Scientist: What surface does our nanobody cover on this ArsR family transcriptional regulator from Pseudomonadota? Here are the sequences, each numbered sequentially, without antibody numbering conventions.

Target: MSETIRHIVRRAILELLADIGGRHNDAELKLLLQPMGHRVSGREIRADLQQLCDERLVALEAVGGYLIAEITEDGRDCAEGNLVAPGVYRHRVMR

Starting nanobody: QVQLVESGGGLVQAGGSLRLSCAASGYLGNIQLVGWFRQAPGKEREGVAAMIISTGRLLYADSVKGRFTISRDKGKNTVYLQMDSLKPEDTATYYCAALQRIRGNRFTLHWGQGTQVTVSS

The two are predicted to dock like this:
């Protein structure tokens, strides 16, 4: 998966979590990304969630072999285009 | 408890159309997302289409964009999947799903029993 595609997937994760709210595990998020046009492996989504956590855009908790993710306020700002974060796709503001 | 019952599956020739229905009953409070998933034998279940209830945003897998349409009749608690230009690759069991917030920040993903769609060449 190209670096740009990974950045787009991470934005999609934030957009999904902002839309539905709450805490969701990695397996559930993998399923819910598919109707958004993103097919990711379990290894890929866990890495994307960790990257988002490292940037403080999601909170992560490991429970029973799953990663549980919850979007932060910075994550919501990023999903809405009000915050630019490393590794997350952004809309071009010049357009 | 949420119950989801799919209907409308069947056998259809390639290029044909089917309309799936998902009737929901039980306690339907706090449903955040409804959607359609499918599973062919020997393959993983995959998401096909979804609707975010709060915004009405419609989401589609790339493989079905332009051919499938998700819709809802809120008066009947029914979600539909209109499937046009069907291909043999669309052959699968189709499942309705509903994501419900049950308490605090916890969610449950409810599944129907599935309806079979078979597309012959």
């Amino acid at each position: 998966m190209s670096e740009t595609i990974r950045h787009i997937v991470r934005r999609a994760i934030l957009e999904l979590l902002a839309d539905i709210g709450g805490r969701h595990n990695d397996a559930e998020l993998k399923l819910l990304l598919q109707p958004m046009g993103h097919r990711v492996s379990g290894r890929e989504i866990r890495a994307d969630l960790q990257q988002l956590c490292d940037e403080r855009l999601v909170a992560l908790e490991a429970v029973g072999g799953y990663l549980i993710a919850e979007i932060t306020e910075d994550g919501r700002d990023c999903a809405e285009g009000n915050l630019v974060a490393p590794g997350v796709y952004r809309h071009r503001v010049m357009r | 408890q949420v119950q989801l019952v799919e209907s409308g599956g069947g056998l259809v020739q390639a290029g044909g159309s089917l309309r799936l229905s998902c009737a929901a009953s039980g306690y339907l409070g706090n449903i955040q997302l409804v959607g359609w998933f499918r599973q062919a034998p020997g393959k993983e279940r995959e998401g096909v289409a979804a609707m975010i209830i709060s915004t009405g945003r419609l989401l589609y897998a790339d493989s079905v964009k332009g051919r499938f349409t998700i819709s809802r009749d809120k008066g009947k608690n029914t979600v539909y999947l209109q499937m046009d230009s069907l291909k043999p690759e669309d052959t699968a069991t189709y499942y309705c799903a509903a994501l419900q917030r049950i308490r605090g920040n916890r969610f449950t993903l409810h599944w129907g029993q599935g309806t079979q769609v078979t597309v012959s060449s």

Colleague: It covers a greasy helical patch, including the target's Ile20, Leu31, Leu32 and Pro35, bordered by charged residues and a stretch of strand at Arg23 and His24. The nanobody's framework and its CDR1 and CDR2 loops meet the helices, while CDR3 reaches the strand. All structures and binding effects here are computed predictions, with no measurements behind them.

Scientist: Each candidate alters the nanobody and faces the incumbent, the best design so far. What about Phe107 to Gly with Leu109 to Pro, in CDR3?

Colleague: That ranks far worse, with no reliable pose. Phe107 lies against the target's Gly21, Gly22 and His24, while Leu109 grazes Glu28. Glycine removes the ring and proline restricts the backbone, so either could be responsible.

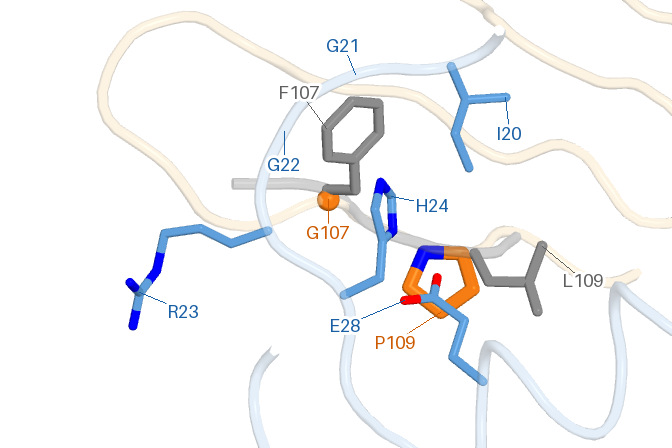
Phe107 to Gly and Leu109 to Pro, overlaid on the earlier pose near Gly22, His24 and Glu28, with old side chains gray, new ones orange and target residues blue. In every panel, a dashed line is a polar contact in that particular model; some don't hold up in repeat predictions, and the text doesn't count them.

Scientist: And Ala50 to Tyr, in CDR2?

Colleague: It is predicted to bind worse. Ala50 rests on the target's Pro35, and with tyrosine the complex becomes uncertain. A large ring probably lacks room there.

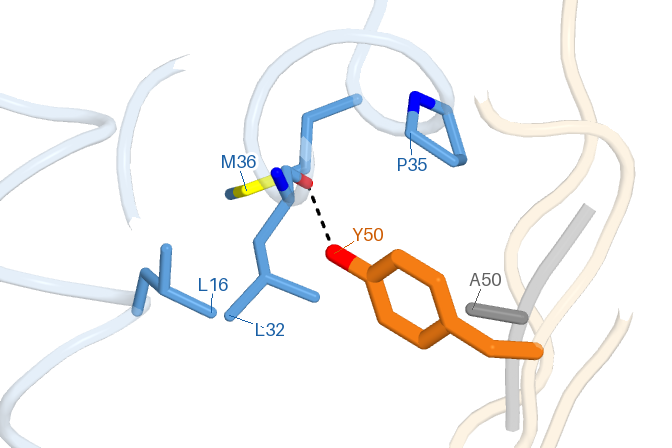
Ala50 to Tyr beside the target's Leu32, Pro35 and Met36.

Scientist: How does Leu99 to Asn fare, in CDR3?

Colleague: It ranks far worse. Leu99 covers the target's Ile20, and asparagine yields no dependable pose. I infer that a polar amide is a poor partner for that hydrocarbon side chain.

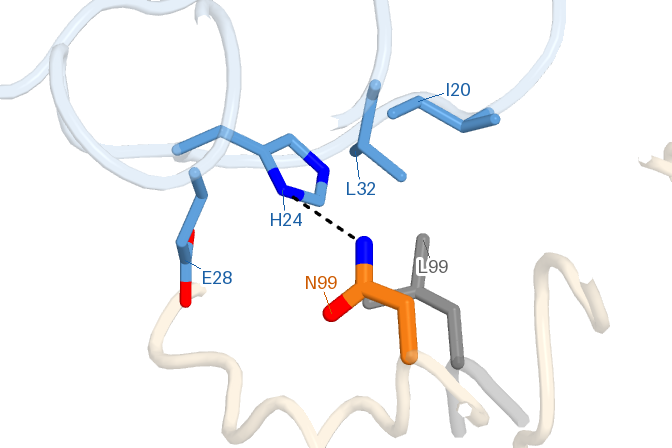
Leu99 to Asn near the target's Ile20, His24 and Leu32.

Scientist: Suppose we combine Leu33 to His in CDR1, Ser54 to Asn in CDR2 and Phe107 to Leu.

Colleague: Predicted binding is far worse, and the nanobody cannot be placed reliably. Leu33 sits against the target's Leu32, Ser54 skims Asp19, and Phe107 covers Gly21, Gly22 and His24. Histidine brings polarity to a greasy contact and leucine removes a flat ring, but their effects cannot be separated.

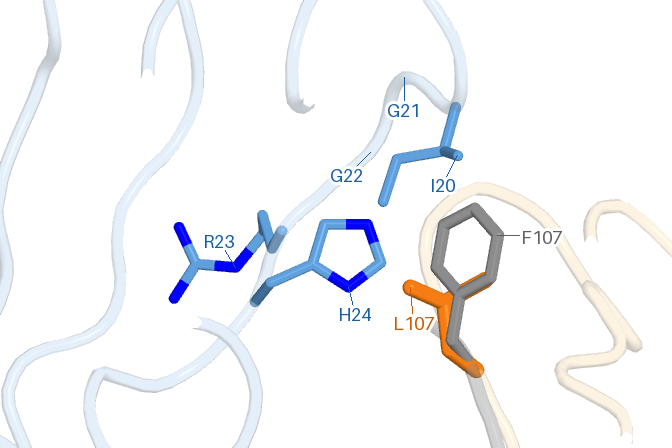
Phe107 to Leu, overlaid on the earlier pose by the target's Gly21, Gly22 and His24.

Scientist: What about Ala50 to Thr with Ser54 to Arg?

Colleague: This candidate ranks better and becomes the incumbent. Thr50 keeps the contact with the target's Pro35. Where serine only brushed Asp19, Arg54 forms a salt bridge with it and hydrogen bonds to the backbone of Ala18 and Asp19. The nanobody's Arg101 loses its hydrogen bond to the target's Ile20 backbone. Arginine's reach and charge plausibly help, though threonine may contribute too.

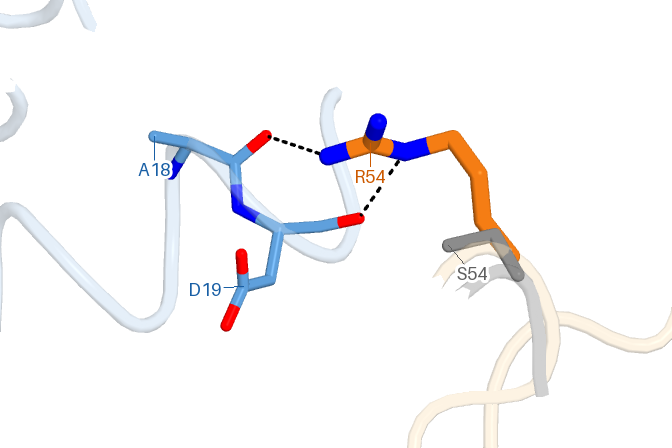
Ser54 to Arg beside the target's Ala18 and Asp19.

Scientist: Take Leu59 to Ala in CDR2, with Leu99 to Glu and Leu109 to Tyr.

Colleague: Together they rank far worse, leaving no trustworthy pose. Leu59 covers the target's Pro35 and Met36, Leu99 covers Ile20, and Leu109 just reaches Glu28. Shrinking Leu59 and putting a charge against Ile20 could each weaken the greasy interface, while tyrosine's part is unclear.

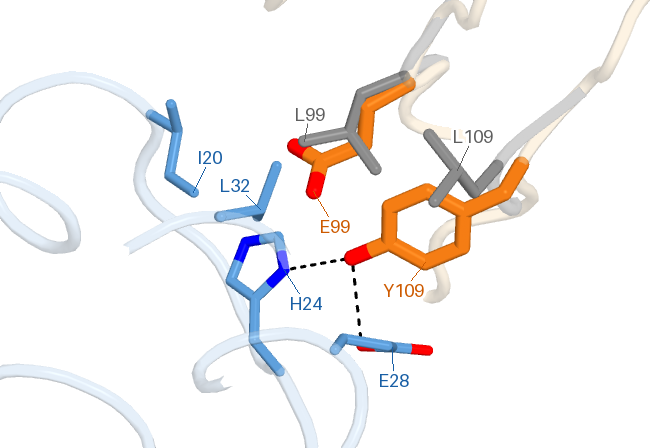
Leu99 to Glu and Leu109 to Tyr near the target's Ile20, Glu28 and Leu32.

Scientist: And Thr50 back to Ala, with Asn105 to Gly and Leu109 to Phe in CDR3?

Colleague: The combination is predicted to bind worse, and its pose is uncertain. In the incumbent, Asn105 lies on the target's Gly22 and Arg23, pairs backbone to backbone with Arg23 and hydrogen bonds to Glu70. Glycine lacks the amide and may loosen the loop. However, the contact of Thr50 with Pro35 and the light touch of Leu109 on Glu28 are also in play.

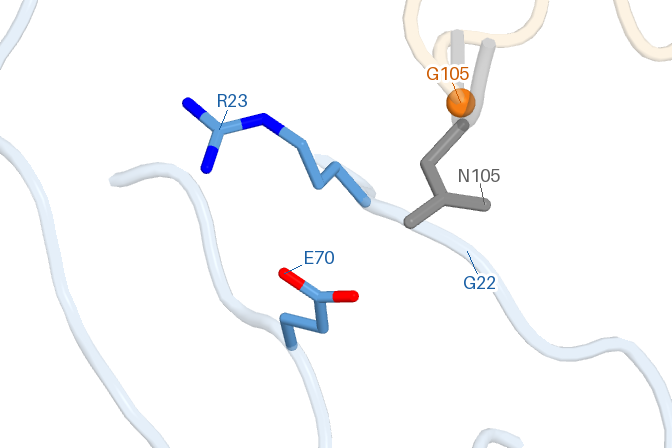
Asn105 to Gly beside the target's Gly22, Arg23 and Glu70.

Scientist: How about Leu33 to Ile with Arg101 to Lys in CDR3?

Colleague: The pair ranks far worse, without a credible pose. Leu33 meets the target's Leu32, and Arg101 now only skims Ile20 and Gly22. Isoleucine branches nearer the backbone and lysine offers fewer hydrogen bonds, but the contacts don't explain so large a drop.

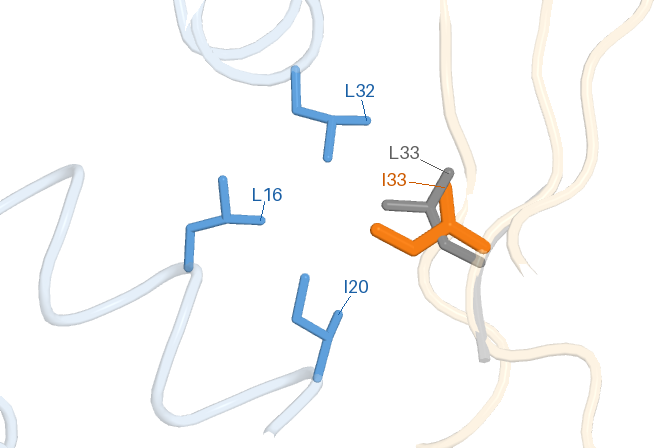
Leu33 to Ile near the target's Leu16, Ile20 and Leu32.

Scientist: What does Asn105 to Tyr do alone?

Colleague: It is predicted to bind far worse, and no convincing complex emerges. Asparagine's compact amide reaches the target's Glu70 while its backbone pairs with Arg23. Tyrosine can hydrogen bond too, but probably cannot preserve that geometry.

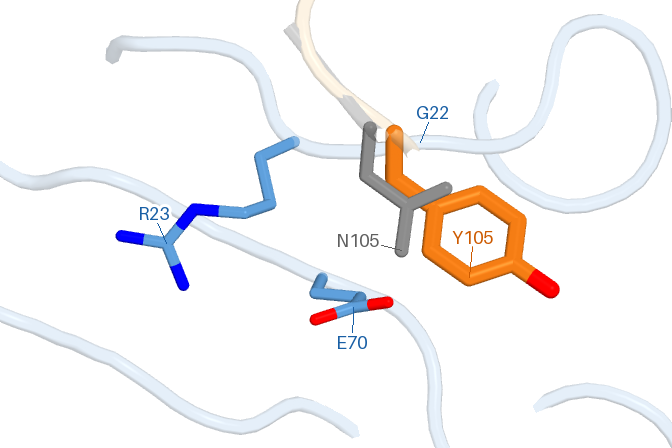
Asn105 to Tyr by the target's Gly22, Arg23 and Glu70.

Scientist: And Phe107 to His?

Colleague: Histidine ranks better, so it carries forward. It gives up phenylalanine's contact with the target's Gly21, stays against Gly22 and His24, and adds hydrogen bonds to His24 and the Arg23 backbone. The nanobody's Arg101 regains its bond to Ile20, and framework Trp111 meets the target's Leu31. Histidine seems to keep the packing while satisfying polar groups along the strand.

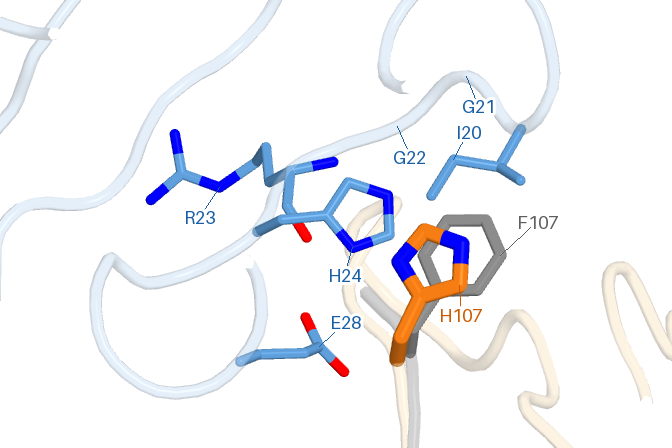
Phe107 to His beside the target's Gly22, Arg23 and His24.

Scientist: What happens with Arg54 to Val and Leu59 to Phe?

Colleague: That candidate ranks worse. Val54 makes no lasting contact, giving up arginine's bonds to the target's Ala18 and Asp19, and the nanobody's Arg57 loses its salt bridge to Glu15. Phe59 covers Pro35 and Met36 as leucine does. The lost charge pairing looks the likelier cause, though it isn't isolated.

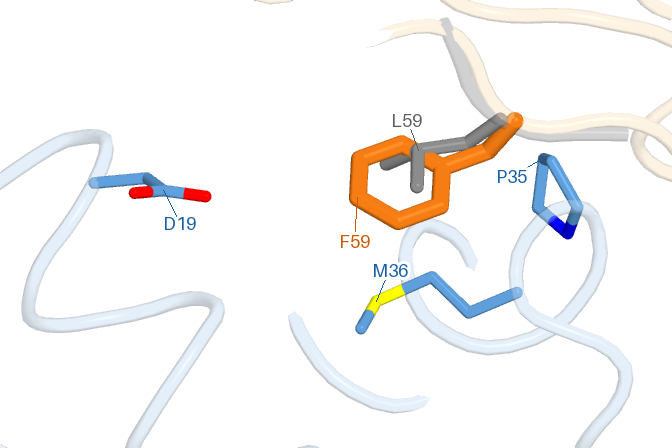
Leu59 to Phe near the target's Asp19, Pro35 and Met36.

Scientist: Consider Arg101 to Tyr with Leu109 to Arg.

Colleague: The prediction is for far worse binding, with no secure pose. Arg101 hydrogen bonds to the target's Ile20 backbone, and Leu109 grazes Glu28 and Leu31. Tyrosine may not reproduce that bond, and Arg109, although it could pair with Glu28, would bring charge near a greasy surface.

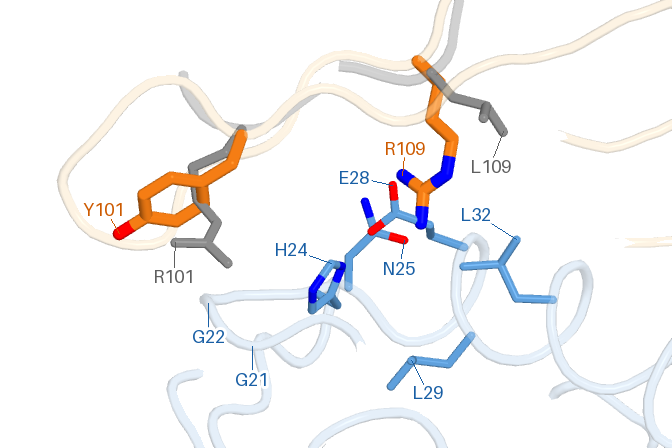
Arg101 to Tyr and Leu109 to Arg, overlaid on the earlier pose near the target's Gly22, Glu28 and Leu32.

Scientist: And Arg101 to Lys with Gly104 to Ser, also in CDR3?

Colleague: It ranks worse. Neither new residue holds a steady contact, whereas Arg101 bonds to the target's Ile20 and Gly104 brushes Arg23. The nanobody's Leu99 gains packing on Ile20 and His24, but His107 and Arg54 lose bonds to the backbone of Arg23 and Ala18, and framework Glu46 loses packing on Arg39. Either substitution might unsettle the loop.

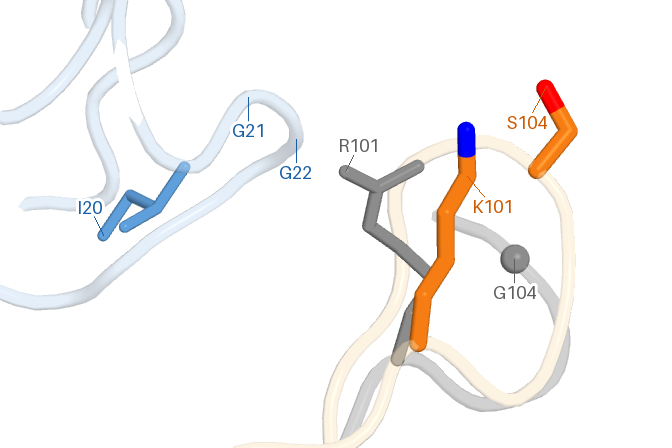
Arg101 to Lys and Gly104 to Ser near the target's Ile20, Gly21 and Gly22.

Scientist: What about Gly29 to Pro and Gln32 to Ala in CDR1, with Leu109 to Phe?

Colleague: This one is predicted to bind better and takes over as incumbent. Ala32 settles on the target's Ile20, which glutamine hardly reached. Phe109 lies against Glu28 and Leu32, where leucine only skimmed Glu28 and Leu31. Position 29 has no steady contact before or after, though proline may stiffen the loop. The nanobody's Glu46 loses packing on Arg39, and Arg54 its bond to Ala18. Closer packing plausibly outweighs those losses, but Phe109 also appeared in a losing candidate, so its own share is unknown.

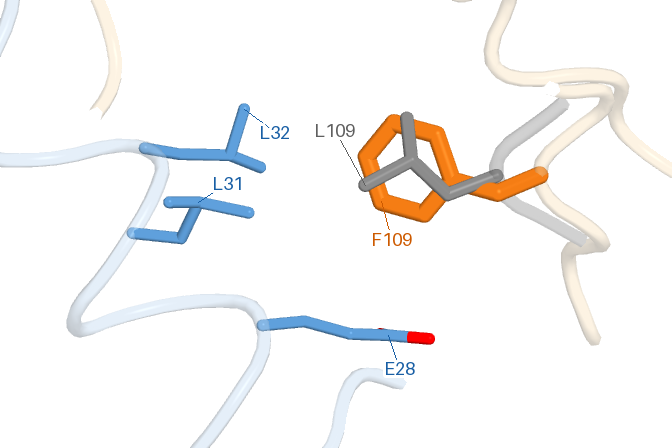
Leu109 to Phe beside the target's Glu28, Leu31 and Leu32.

Scientist: How do Leu99 to Pro and His107 to Met fare?

Colleague: They rank better, and both are kept. Pro99 retains leucine's contact with the target's His24 but leaves Ile20. Met107 loses histidine's hydrogen bond to His24, yet lies along Gly22, Arg23 and His24 and pairs backbones with Arg23. The nanobody's Thr108 and the backbone of Phe109 gain hydrogen bonds to Glu28, and framework Arg45 meets Leu31, while Leu59 leaves Met36. The pair may seat CDR3 more snugly. Unlike asparagine or glutamate, proline also keeps position 99 nonpolar.

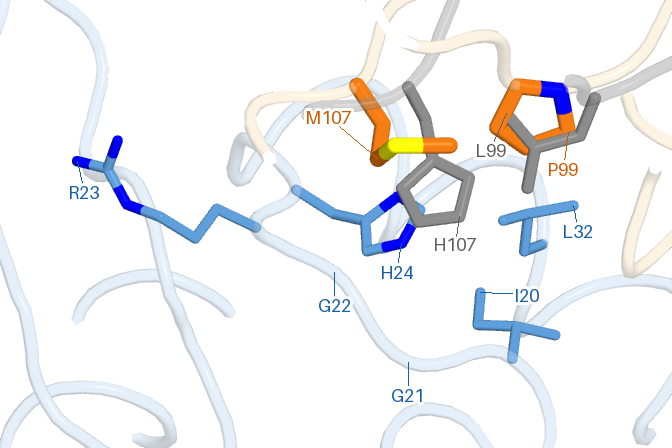
Leu99 to Pro and His107 to Met near the target's Ile20, Arg23 and His24.

Scientist: And Ala32 to Phe?

Colleague: Phenylalanine ranks far worse. It keeps alanine's contact with the target's Ile20 and adds His24, but the pose shifts. The nanobody's Leu33 leaves Ile20, and framework Phe37 moves from Leu31 and Leu32 to Pro35. Glu44 gains a salt bridge to the target's Arg39, and Thr50 a hydrogen bond to the Pro35 backbone. The ring probably acts as a wedge, disrupting more valuable packing than it adds.

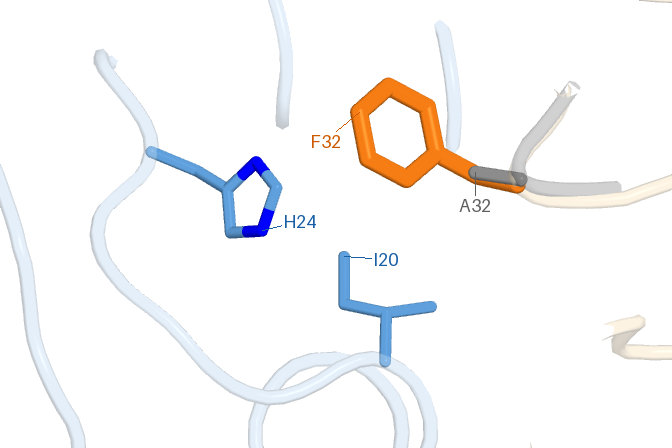
Ala32 to Phe by the target's Ile20 and His24, with the old binder overlaid on the new pose.

Scientist: What about Thr50 to Leu with Asn105 to Lys?

Colleague: That is predicted to bind worse. Leu50 keeps the target's Pro35 and adds Leu32. Lys105 still touches Arg23 but loses asparagine's backbone pairing with it and the hydrogen bond to Glu70. Those losses may be the cost, although crowding by leucine cannot be excluded.

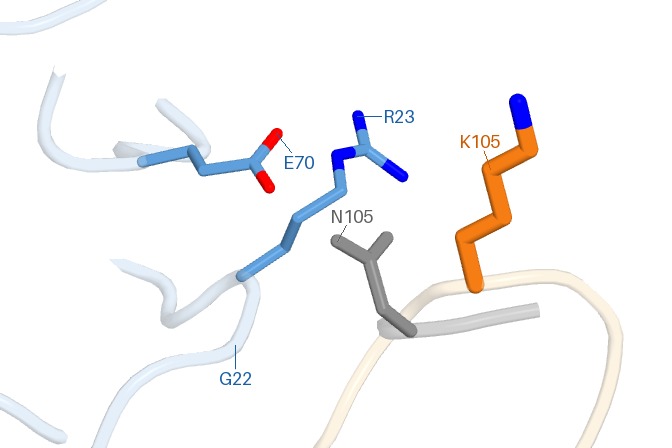
Asn105 to Lys beside the target's Gly22, Arg23 and Glu70.

Scientist: Which design comes out best overall?

Colleague: The incumbent carrying Pro29, Ala32, Thr50, Arg54, Pro99, Met107 and Phe109. It ranks far better than the start, and its interface is predicted with confidence.

Its sequence is: QVQLVESGGGLVQAGGSLRLSCAASGYLPNIALVGWFRQAPGKEREGVATMIIRTGRLLYADSVKGRFTISRDKGKNTVYLQMDSLKPEDTATYYCAAPQRIRGNRMTFHWGQGTQVTVSS

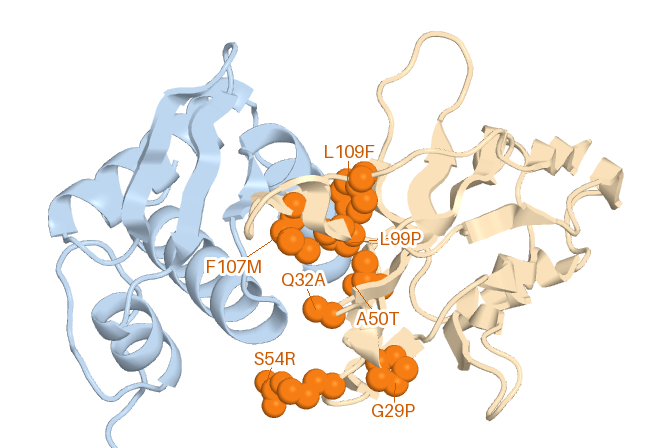
The final complex, with the target pale blue, the nanobody pale orange and side chains that differ from the start as orange spheres.

Scientist: So what does this target want from a binder?

Colleague: The predictions favor close, nonpolar coverage of its helices. The nanobody's Ala32 and Leu33 cover the target's Ile20, while Leu33, Phe37, Phe109 and Trp111 cover the Leu31 and Leu32 patch, and Thr50 and Leu59 meet Pro35. Around the rim, they favor complementary charges, with Arg54 facing the target's Asp19, and framework Glu44 and Glu46 facing Lys30 and Arg39.

Along the strand, they favor backbone pairing with the target's Arg23, asparagine at binder position 105 to reach Glu70, and a side chain at 107 that lies along Gly22 and His24, such as methionine or histidine. Many of these preferences rest on combined substitutions. The clearest warnings, from single ones, are against bulky rings at binder positions 32, 50 and 105, and a polar amide at 99.